# Nanobody variants against a Bacillaceae group-specific protein

The target is a group-specific protein from Bacillaceae.

Target sequence: MLNSLPKEVKISVTRSISSAFEKYMESIQWDEQTYAIDQFLAYWRTYAEENASWFRQLDDEIKRDPRFHEELAEKINDVIEKILNEPPTEQEIRTLNELIGRLGVDDIDYTCKMEAKYHIRRLTEQETGRRSQNGKQ

Starting nanobody, numbered sequentially along the chain: QVQLVESGGGLVQPGGSLRLSCVASGFTFSTFATNWFRQAPGKEREFVAGVSIFLDITYYADSVKGRFTVSRDDAKNTVYLQMNSLKPEDTGVYYCKRIDVNSRYDLWGQGTQVTVSS

Modelled complex:
Amino acid sequence: MLNSLPKEVKISVTRSISSAFEKYMESIQWDEQTYAIDQFLAYWRTYAEENASWFRQLDDEIKRDPRFHEELAEKINDVIEKILNEPPTEQEIRTLNELIGRLGVDDIDYTCKMEAKYHIRRLTEQETGRRSQNGKQ
Amino acid sequence: QVQLVESGGGLVQPGGSLRLSCVASGFTFSTFATNWFRQAPGKEREFVAGVSIFLDITYYADSVKGRFTVSRDDAKNTVYLQMNSLKPEDTGVYYCKRIDVNSRYDLWGQGTQVTVSS
Repeated sequence: MLNSLPKEVKISVTRSISSAFEKYMESIQWDEQTYAIDQFLAYWRTYAEENASWFRQLDDEIKRDPRFHEELAEKINDVIEKILNEPPTEQEIRTLNELIGRLGVDDIDYTCKMEAKYHIRRLTEQETGRRSQNGKQ
Repeated sequence: QVQLVESGGGLVQPGGSLRLSCVASGFTFSTFATNWFRQAPGKEREFVAGVSIFLDITYYADSVKGRFTVSRDDAKNTVYLQMNSLKPEDTGVYYCKRIDVNSRYDLWGQGTQVTVSS
């Protein structure tokens, strides 16, 4: 049922999952002990309602087909598994290590590209914030 | 290991009611949806009703709309099927199937028998 939808719709579904997962994991600071799949699913529903045309345009007949829900759950699993198994690039590792060194922060434990990129963004913003605040004082 | 146990089946007269339960144990669930199916002797399993936690909706086969209601109790890890105005054609073994985001395999319970006869 989901698998029979137009390619553009399937891409939009995938993007909504990956974007919502990134926002959710950022909101819990990538803390695996805080992670709860039911909380992610609630986050994704809200994210899709606000940001995903496929969700707003979803036909009632499709929503009521049990195959759609099975295929959508498989899609979520596939997207999340792919995210968690993708390693950061050597450049991303170097960038993160340089930020850790410059800011004098403790080493950061990460296993996938998305987690590494989260820390790169977080530490970059911390470094930029320090420069901006020094210029105001 | 995950186990699903259906219960609440029995013998009932036409026009009667039954409430089925689907209880999950032995696993922390990442439940996306739960579907009820039924199977009469010599026939294939057919979809009856379901609930999507993600979409927060219930959905029904045409043959049971207005007569059956799905509900859930997350604290008990249980999904219910309330069956009203039962007909002889509702006779069969009722199964629940949990759809989890972390599961690679279909998970079915052992089933509960529902018999509707005079």

All structures and effects on binding are computed predictions, not measurements.

## The margins of the interface

T31L probably makes no real difference to affinity. Neither threonine nor leucine at this CDR1 position holds a steady contact with the target, so the added hydrophobic surface apparently has no partner. Elsewhere, binder R104 loses its salt bridge to target D78. The starting design remains the parent.

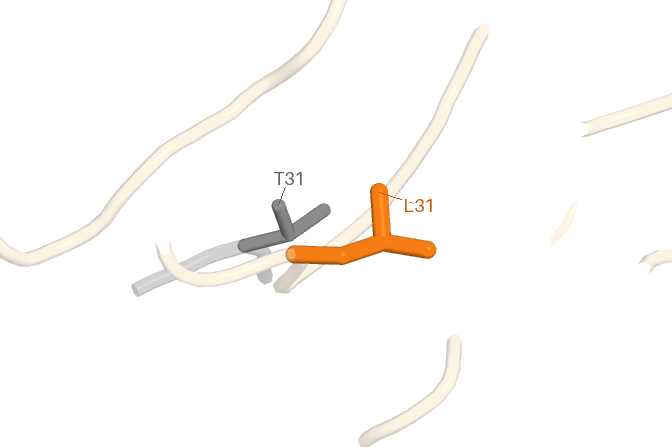
T31L, with no target residue near enough to draw; close-ups show old side chains in gray, new ones in orange and target residues in blue. Dashes in these pictures mark polar contacts in a single prediction; only those that persist from model to model count as bonds in the text.

The D56E+S103D variant likely engages the target more strongly. In CDR2, D56 forms a salt bridge with target R45, whereas E56 only grazes target R64. In CDR3, position 103 loses a faint contact with target N77. The benefit may be indirect: binder I53, F54 and I57 gain packing on target L41, E49 and F55, respectively, although binder L55 leaves target F55 and binder V101 leaves target I37. Neither edit can be credited alone, and both enter the new parent.

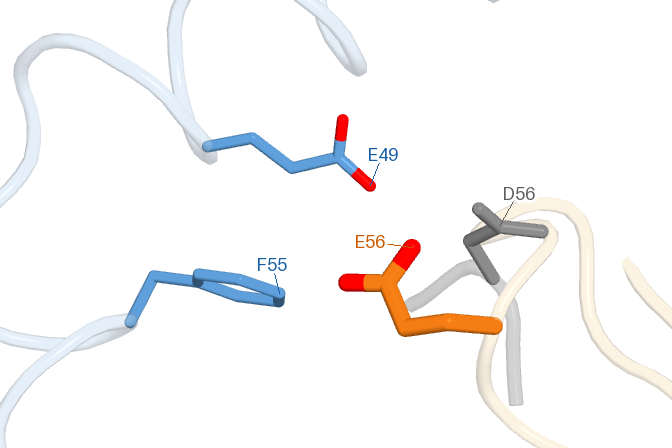
D56E near target E49 and F55, with the old binder laid onto the new pose.

## The hydrophobic patch around target W44 and L72

F32S+F54H+V101A is predicted to lower affinity sharply, and the variant has no reliable pose. In the parent, F32 in CDR1 lies against target W44, H69, L72, A73 and I76. F54 in CDR2 covers target W44, R45, E49, F55 and L72, and V101 in CDR3 meets target L41, A73, I76 and N77. Making these side chains smaller or more polar together probably leaves too little to cover this largely hydrophobic surface. The edits are discarded.

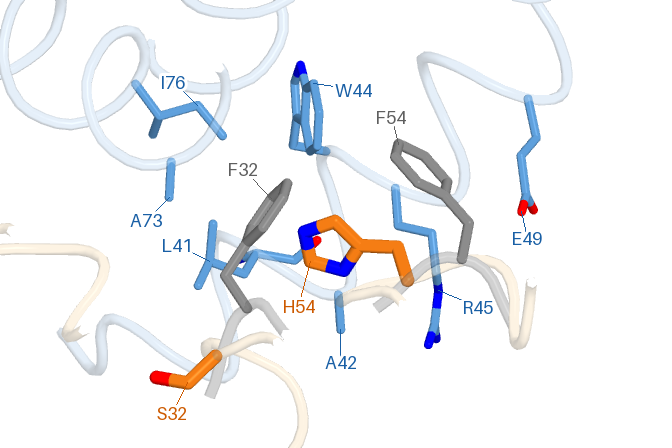
F54H and F32S near target L41, W44, R45 and I76, with the variant laid onto the parent's pose.

With A33V applied, predicted binding is reduced. The CDR1 valine packs against target H69, which alanine only brushes, but the pose shifts. Binder F32 loses target W44, H69 and L72, while new contacts include a hydrogen bond from binder N35 to target E70. In this parent, the extra bulk seems to cost more packing at F32 than it repays, and the edit is dropped.

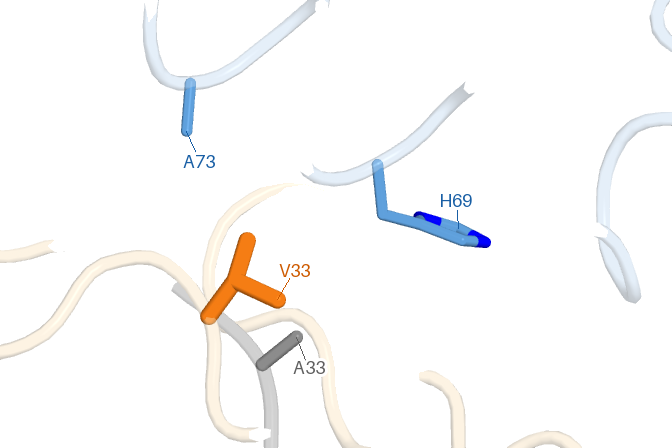
A33V beside target H69 and A73.

F54L+I57V, within CDR2, disfavors binding in the model. L54 contacts target L41 and W44 and makes a backbone hydrogen bond to target R45, but lacks the ring's contacts with target E49, F55 and L72. V57 gives up isoleucine's packing on target F55 and K63 and merely skims target H69. Binder L55 and E56 gain contacts, yet the smaller side chains plausibly fit this surface less well. The parent stands.

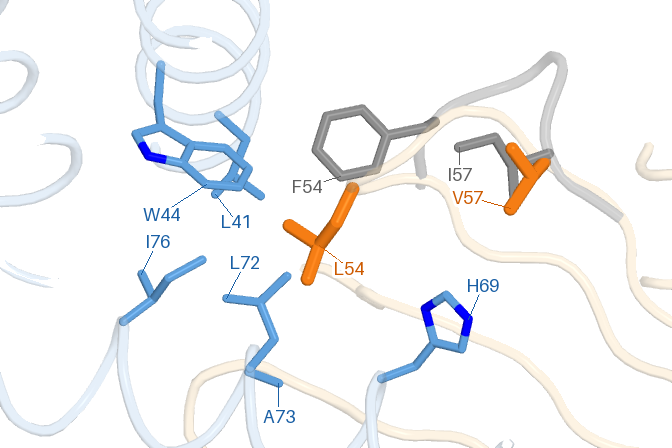
F54L and I57V with target L41, W44, H69 and L72, the old binder laid onto the new pose.

## Binder position 59 and target R64, P66 and H69

For I57V+Y59L, predicted binding deteriorates greatly relative to the parent, and no dependable pose emerges. Besides shortening I57, this variant removes the CDR2 tyrosine that rests on target R64, P66 and H69. A flat aromatic ring suits proline and histidine surfaces in a way that branched leucine may not. The preceding variant keeps a pose despite I57V, which casts suspicion on Y59L without isolating it. Neither edit is kept.

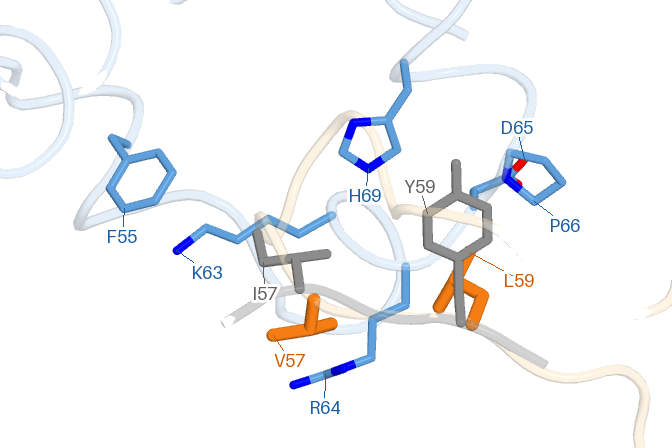
Y59L and I57V near target F55, K63, R64, P66 and H69, with the variant laid onto the parent's pose.

Y59H+I99L probably brings a large loss in affinity, with no trustworthy placement of the binder. Histidine keeps a ring at position 59, but it is smaller and more polar than tyrosine. I99L changes the branching of a CDR3 side chain that lies against target E70. Either edit could disturb the fit, and both are set aside.

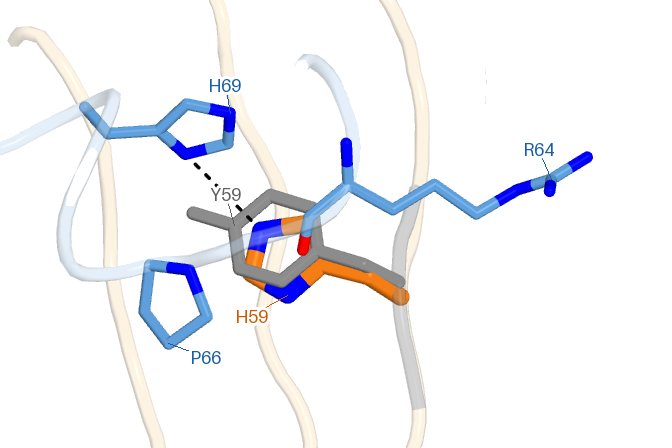
Y59H beside target R64, P66 and H69.

The I53L+Y59D variant's engagement with the target likely fades drastically, and its pose is unresolved. In the parent's CDR2, I53 contacts target L41 and makes a backbone hydrogen bond to target R45. Aspartate at position 59 could in principle pair with target R64, but it offers little surface for target P66 and H69. Charge appears a poor substitute for the ring, although I53L may also contribute. The parent is unchanged.

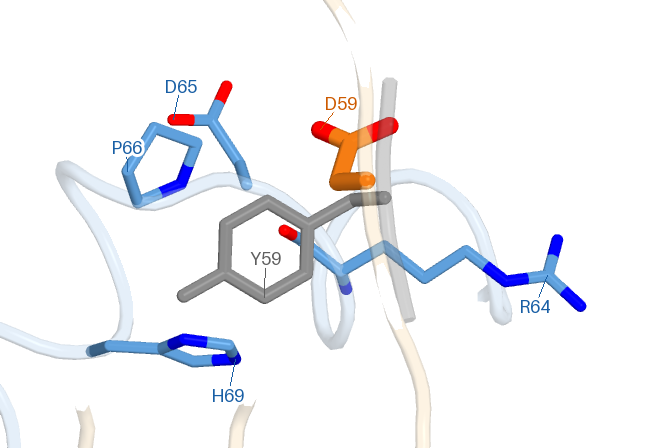
Y59D near target R64, D65, P66 and H69.

Y59H+V101W is expected to lower affinity severely, again without a credible pose. Tryptophan may be too bulky for the space that binder V101 occupies among target L41, A73, I76 and N77. However, Y59H accompanies a similar loss when paired with I99L, so crowding need not be the cause. Both edits are discarded.

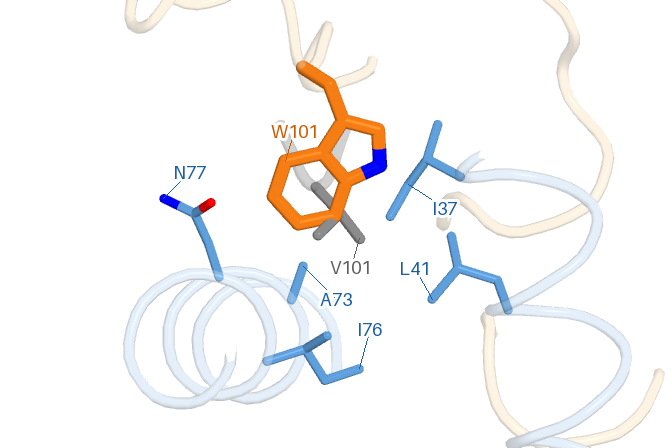
V101W among target I37, L41, A73, I76 and N77, with the variant laid onto the parent's pose.

With L55H+Y59W applied, binding is presumably reduced. W59 preserves the packing on target R64, P66 and H69, consistent with a preference for a large aromatic ring. In CDR2, H55 hydrogen-bonds to target E49, which leucine only grazes. CDR1 also rearranges: binder T28 gains hydrogen bonds to target D38, while binder S30 loses target I37 and binder F32 loses target W44 and H69. The new polar contacts apparently fail to offset the lost packing, and the parent stays.

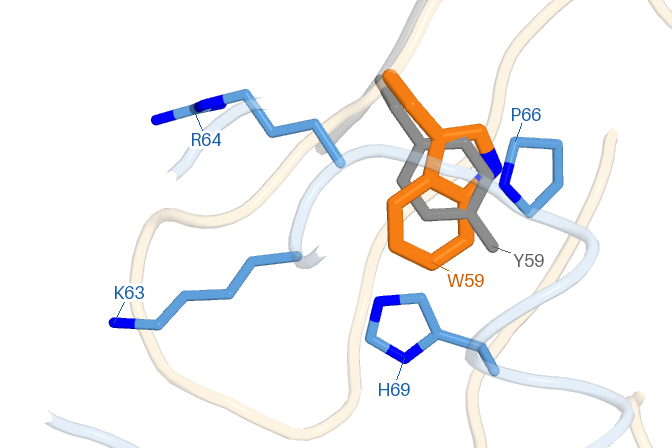
Y59W beside target K63, R64, P66 and H69.

## The CDR2 tip and target R45

F54M disfavors predicted binding. Methionine makes a backbone hydrogen bond to target R45 but reproduces none of the ring's packing on target W44, R45, E49, F55 and L72. Binder E56 gains a salt bridge to target R45, while binder I53 and I57 lose target L41 and F55, respectively. In this setting the flexible side chain seems to find no snug site, and the edit is not retained.

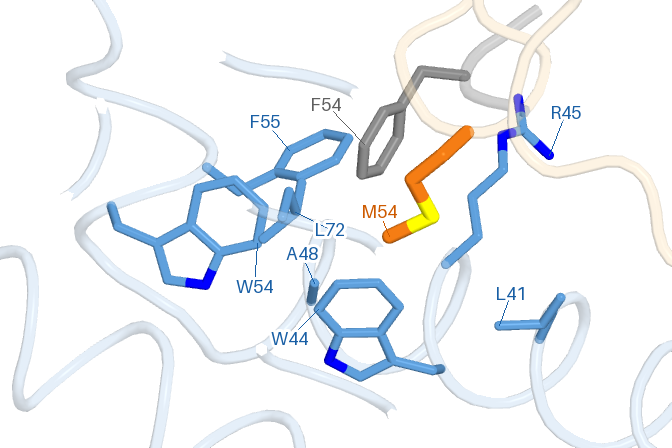
F54M near target L41, W44, R45, F55 and L72.

For I53T+N102Q+D106S, modelled binding stays about level with the parent's. T53 loses isoleucine's contacts with target L41 and R45. In CDR3, Q102 rests on target I37 as asparagine does, and position 106 has no steady contact before or after. Gains elsewhere, including binder F32 on target L41 and binder E56 with target R45, may balance the losses. The edits are not carried forward.

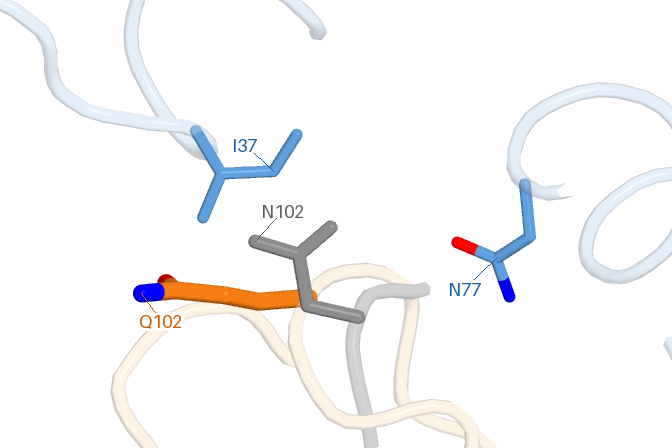
N102Q beside target I37 and N77.

S30G+I53T+F54M probably yields a gain in affinity. G30 in CDR1 and T53 in CDR2 only lightly touch target I37 and L41, respectively, where their predecessors pack, and the pose shifts. M54 makes a backbone hydrogen bond to target R45 and now lies on target H69, L72, A73 and I76, largely taking over the site of binder F32. Binder L55 moves onto target W44, F55 and L72.

Because F54M alone is predicted to weaken binding, the benefit appears to depend on the combination. The smaller residues at positions 30 and 53 may let CDR2 settle differently. This variant becomes the parent.

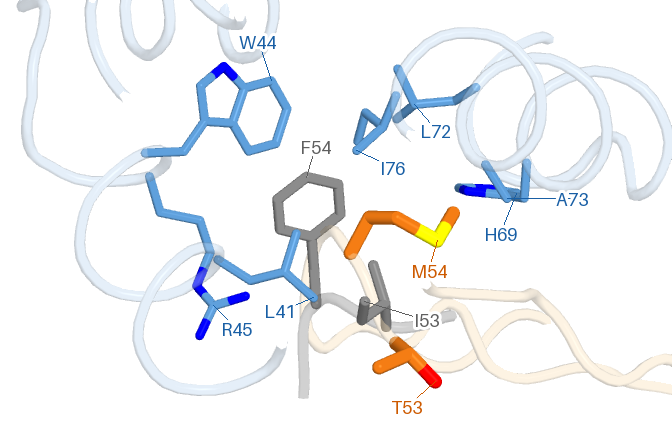
F54M and I53T with target L41, W44, R45, H69, L72 and I76, the old binder laid onto the new pose.

## CDR1 and CDR2 along the target's H69 helix

The N35Y+L55V variant's engagement likely falls steeply, leaving no reliable pose. In the parent, N35 in CDR1 contacts target P66 and hydrogen-bonds to target E70, an arrangement that the much larger tyrosine may not fit. Valine may also be too short to reach target W44, F55 and L72 as binder L55 does. The effects cannot be separated, and neither edit is kept.

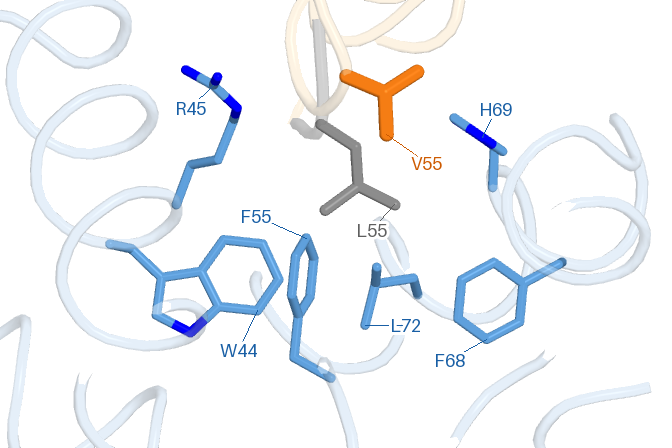
L55V near target W44, R45, F55, F68 and L72.

Per the model, G30R+T53A probably lowers affinity greatly, and the binder cannot be placed with confidence. G30 sits at the edge of target I37 and N77, and T53 at the edge of target L41 and R45. Such light contacts do not explain so large a loss, though arginine could crowd the interface or restrict a backbone shape that glycine allows. The parent is retained.

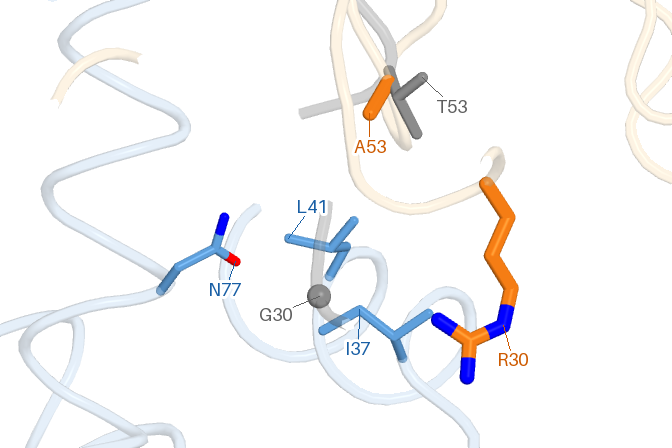
G30R and T53A near target I37, L41 and N77, with the variant laid onto the parent's pose.

With F32Y+R104P applied, binding is presumably much reduced, and no convincing pose remains. F32 now only brushes target A73, so its contacts say little about the cost of an added hydroxyl. Proline removes the salt bridge from binder R104 to target D78 and constrains the CDR3 backbone. The T31L variant loses that bridge with little predicted effect, so loop shape or the tyrosine may matter more. Both edits are dropped.

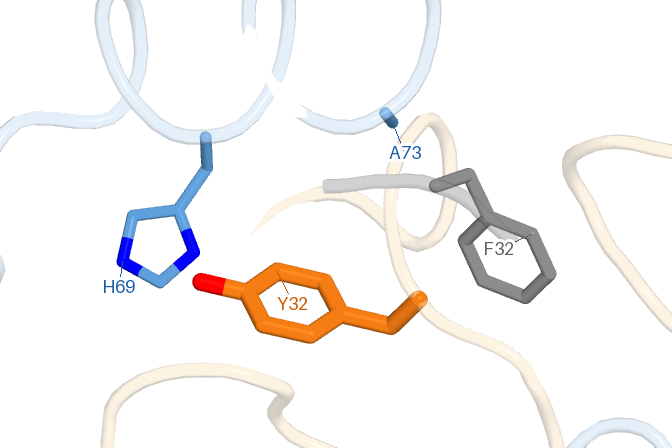
F32Y near target H69 and A73.

A33V on the current parent favors binding in the model. Alanine already packs against target H69 in this pose, and valine keeps that contact. Binder L55 trades target L72 for H69, binder I99 gains target A73, and the backbone of binder D100 hydrogen-bonds to target N77. Earlier, the same edit displaces binder F32 from target H69 and L72. With binder M54 now occupying that site, the bulk seems to be accommodated without this cost. The edit is kept.

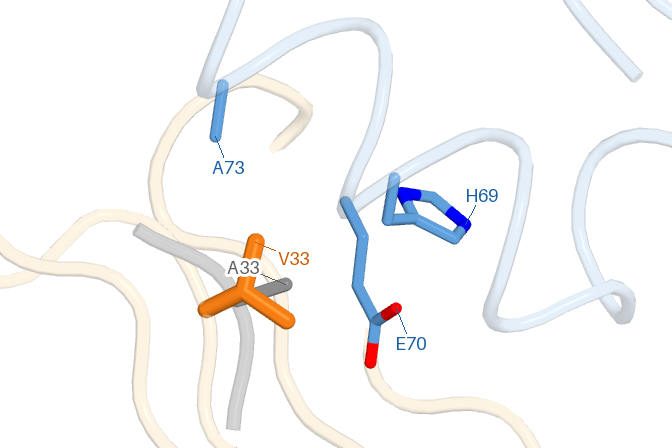
A33V beside target H69, E70 and A73.

## What the predictions favor at this interface

The best design carries S30G+A33V+I53T+F54M+D56E+S103D. It has a confidently modelled interface and is predicted to bind far better than the starting nanobody.

Final sequence: QVQLVESGGGLVQPGGSLRLSCVASGFTFGTFVTNWFRQAPGKEREFVAGVSTMLEITYYADSVKGRFTVSRDDAKNTVYLQMNSLKPEDTGVYYCKRIDVNDRYDLWGQGTQVTVSS

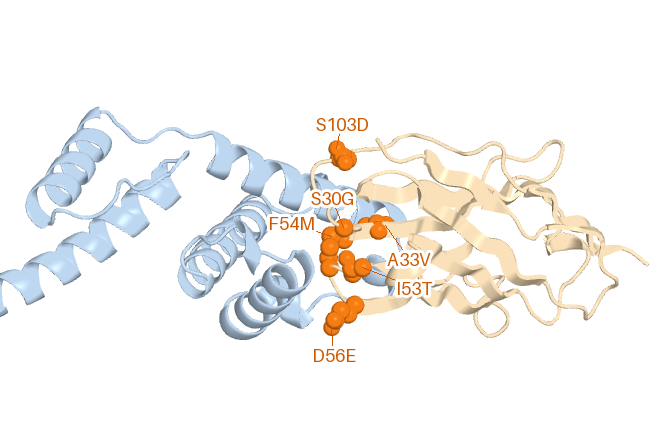
The final complex, with the target in pale blue, the binder in pale orange and side chains that differ from the start as orange spheres.

The predictions favor broad hydrophobic coverage of the target's helices. Binder F32 covers target I37, L41, A73 and I76, binder M54 covers target H69, L72, A73 and I76, and binder L55 covers target W44 and F55. Target H69 is a hub that also receives binder V33, S52, L55, I57 and Y59. Position 59 appears to need a large aromatic ring against target R64, P66 and H69, and no variant replacing its tyrosine matches the parent, though each carries another edit.

Polar contacts surround this packing. Binder E56, D62, K97 and R104 form salt bridges with target R45, R64, E70 and D78, respectively. Binder N35 hydrogen-bonds to target E70, and backbone hydrogen bonds link CDR2 to target R45 and CDR3 to target N77.

The modelled outcomes argue against shrinking several hydrophobic side chains at once, trading packing for polar contacts, or enlarging position 31, which has no steady partner. They also caution against judging an edit apart from its neighbors, since M54 and V33 are favored only in designs that have the small residues G30 and T53.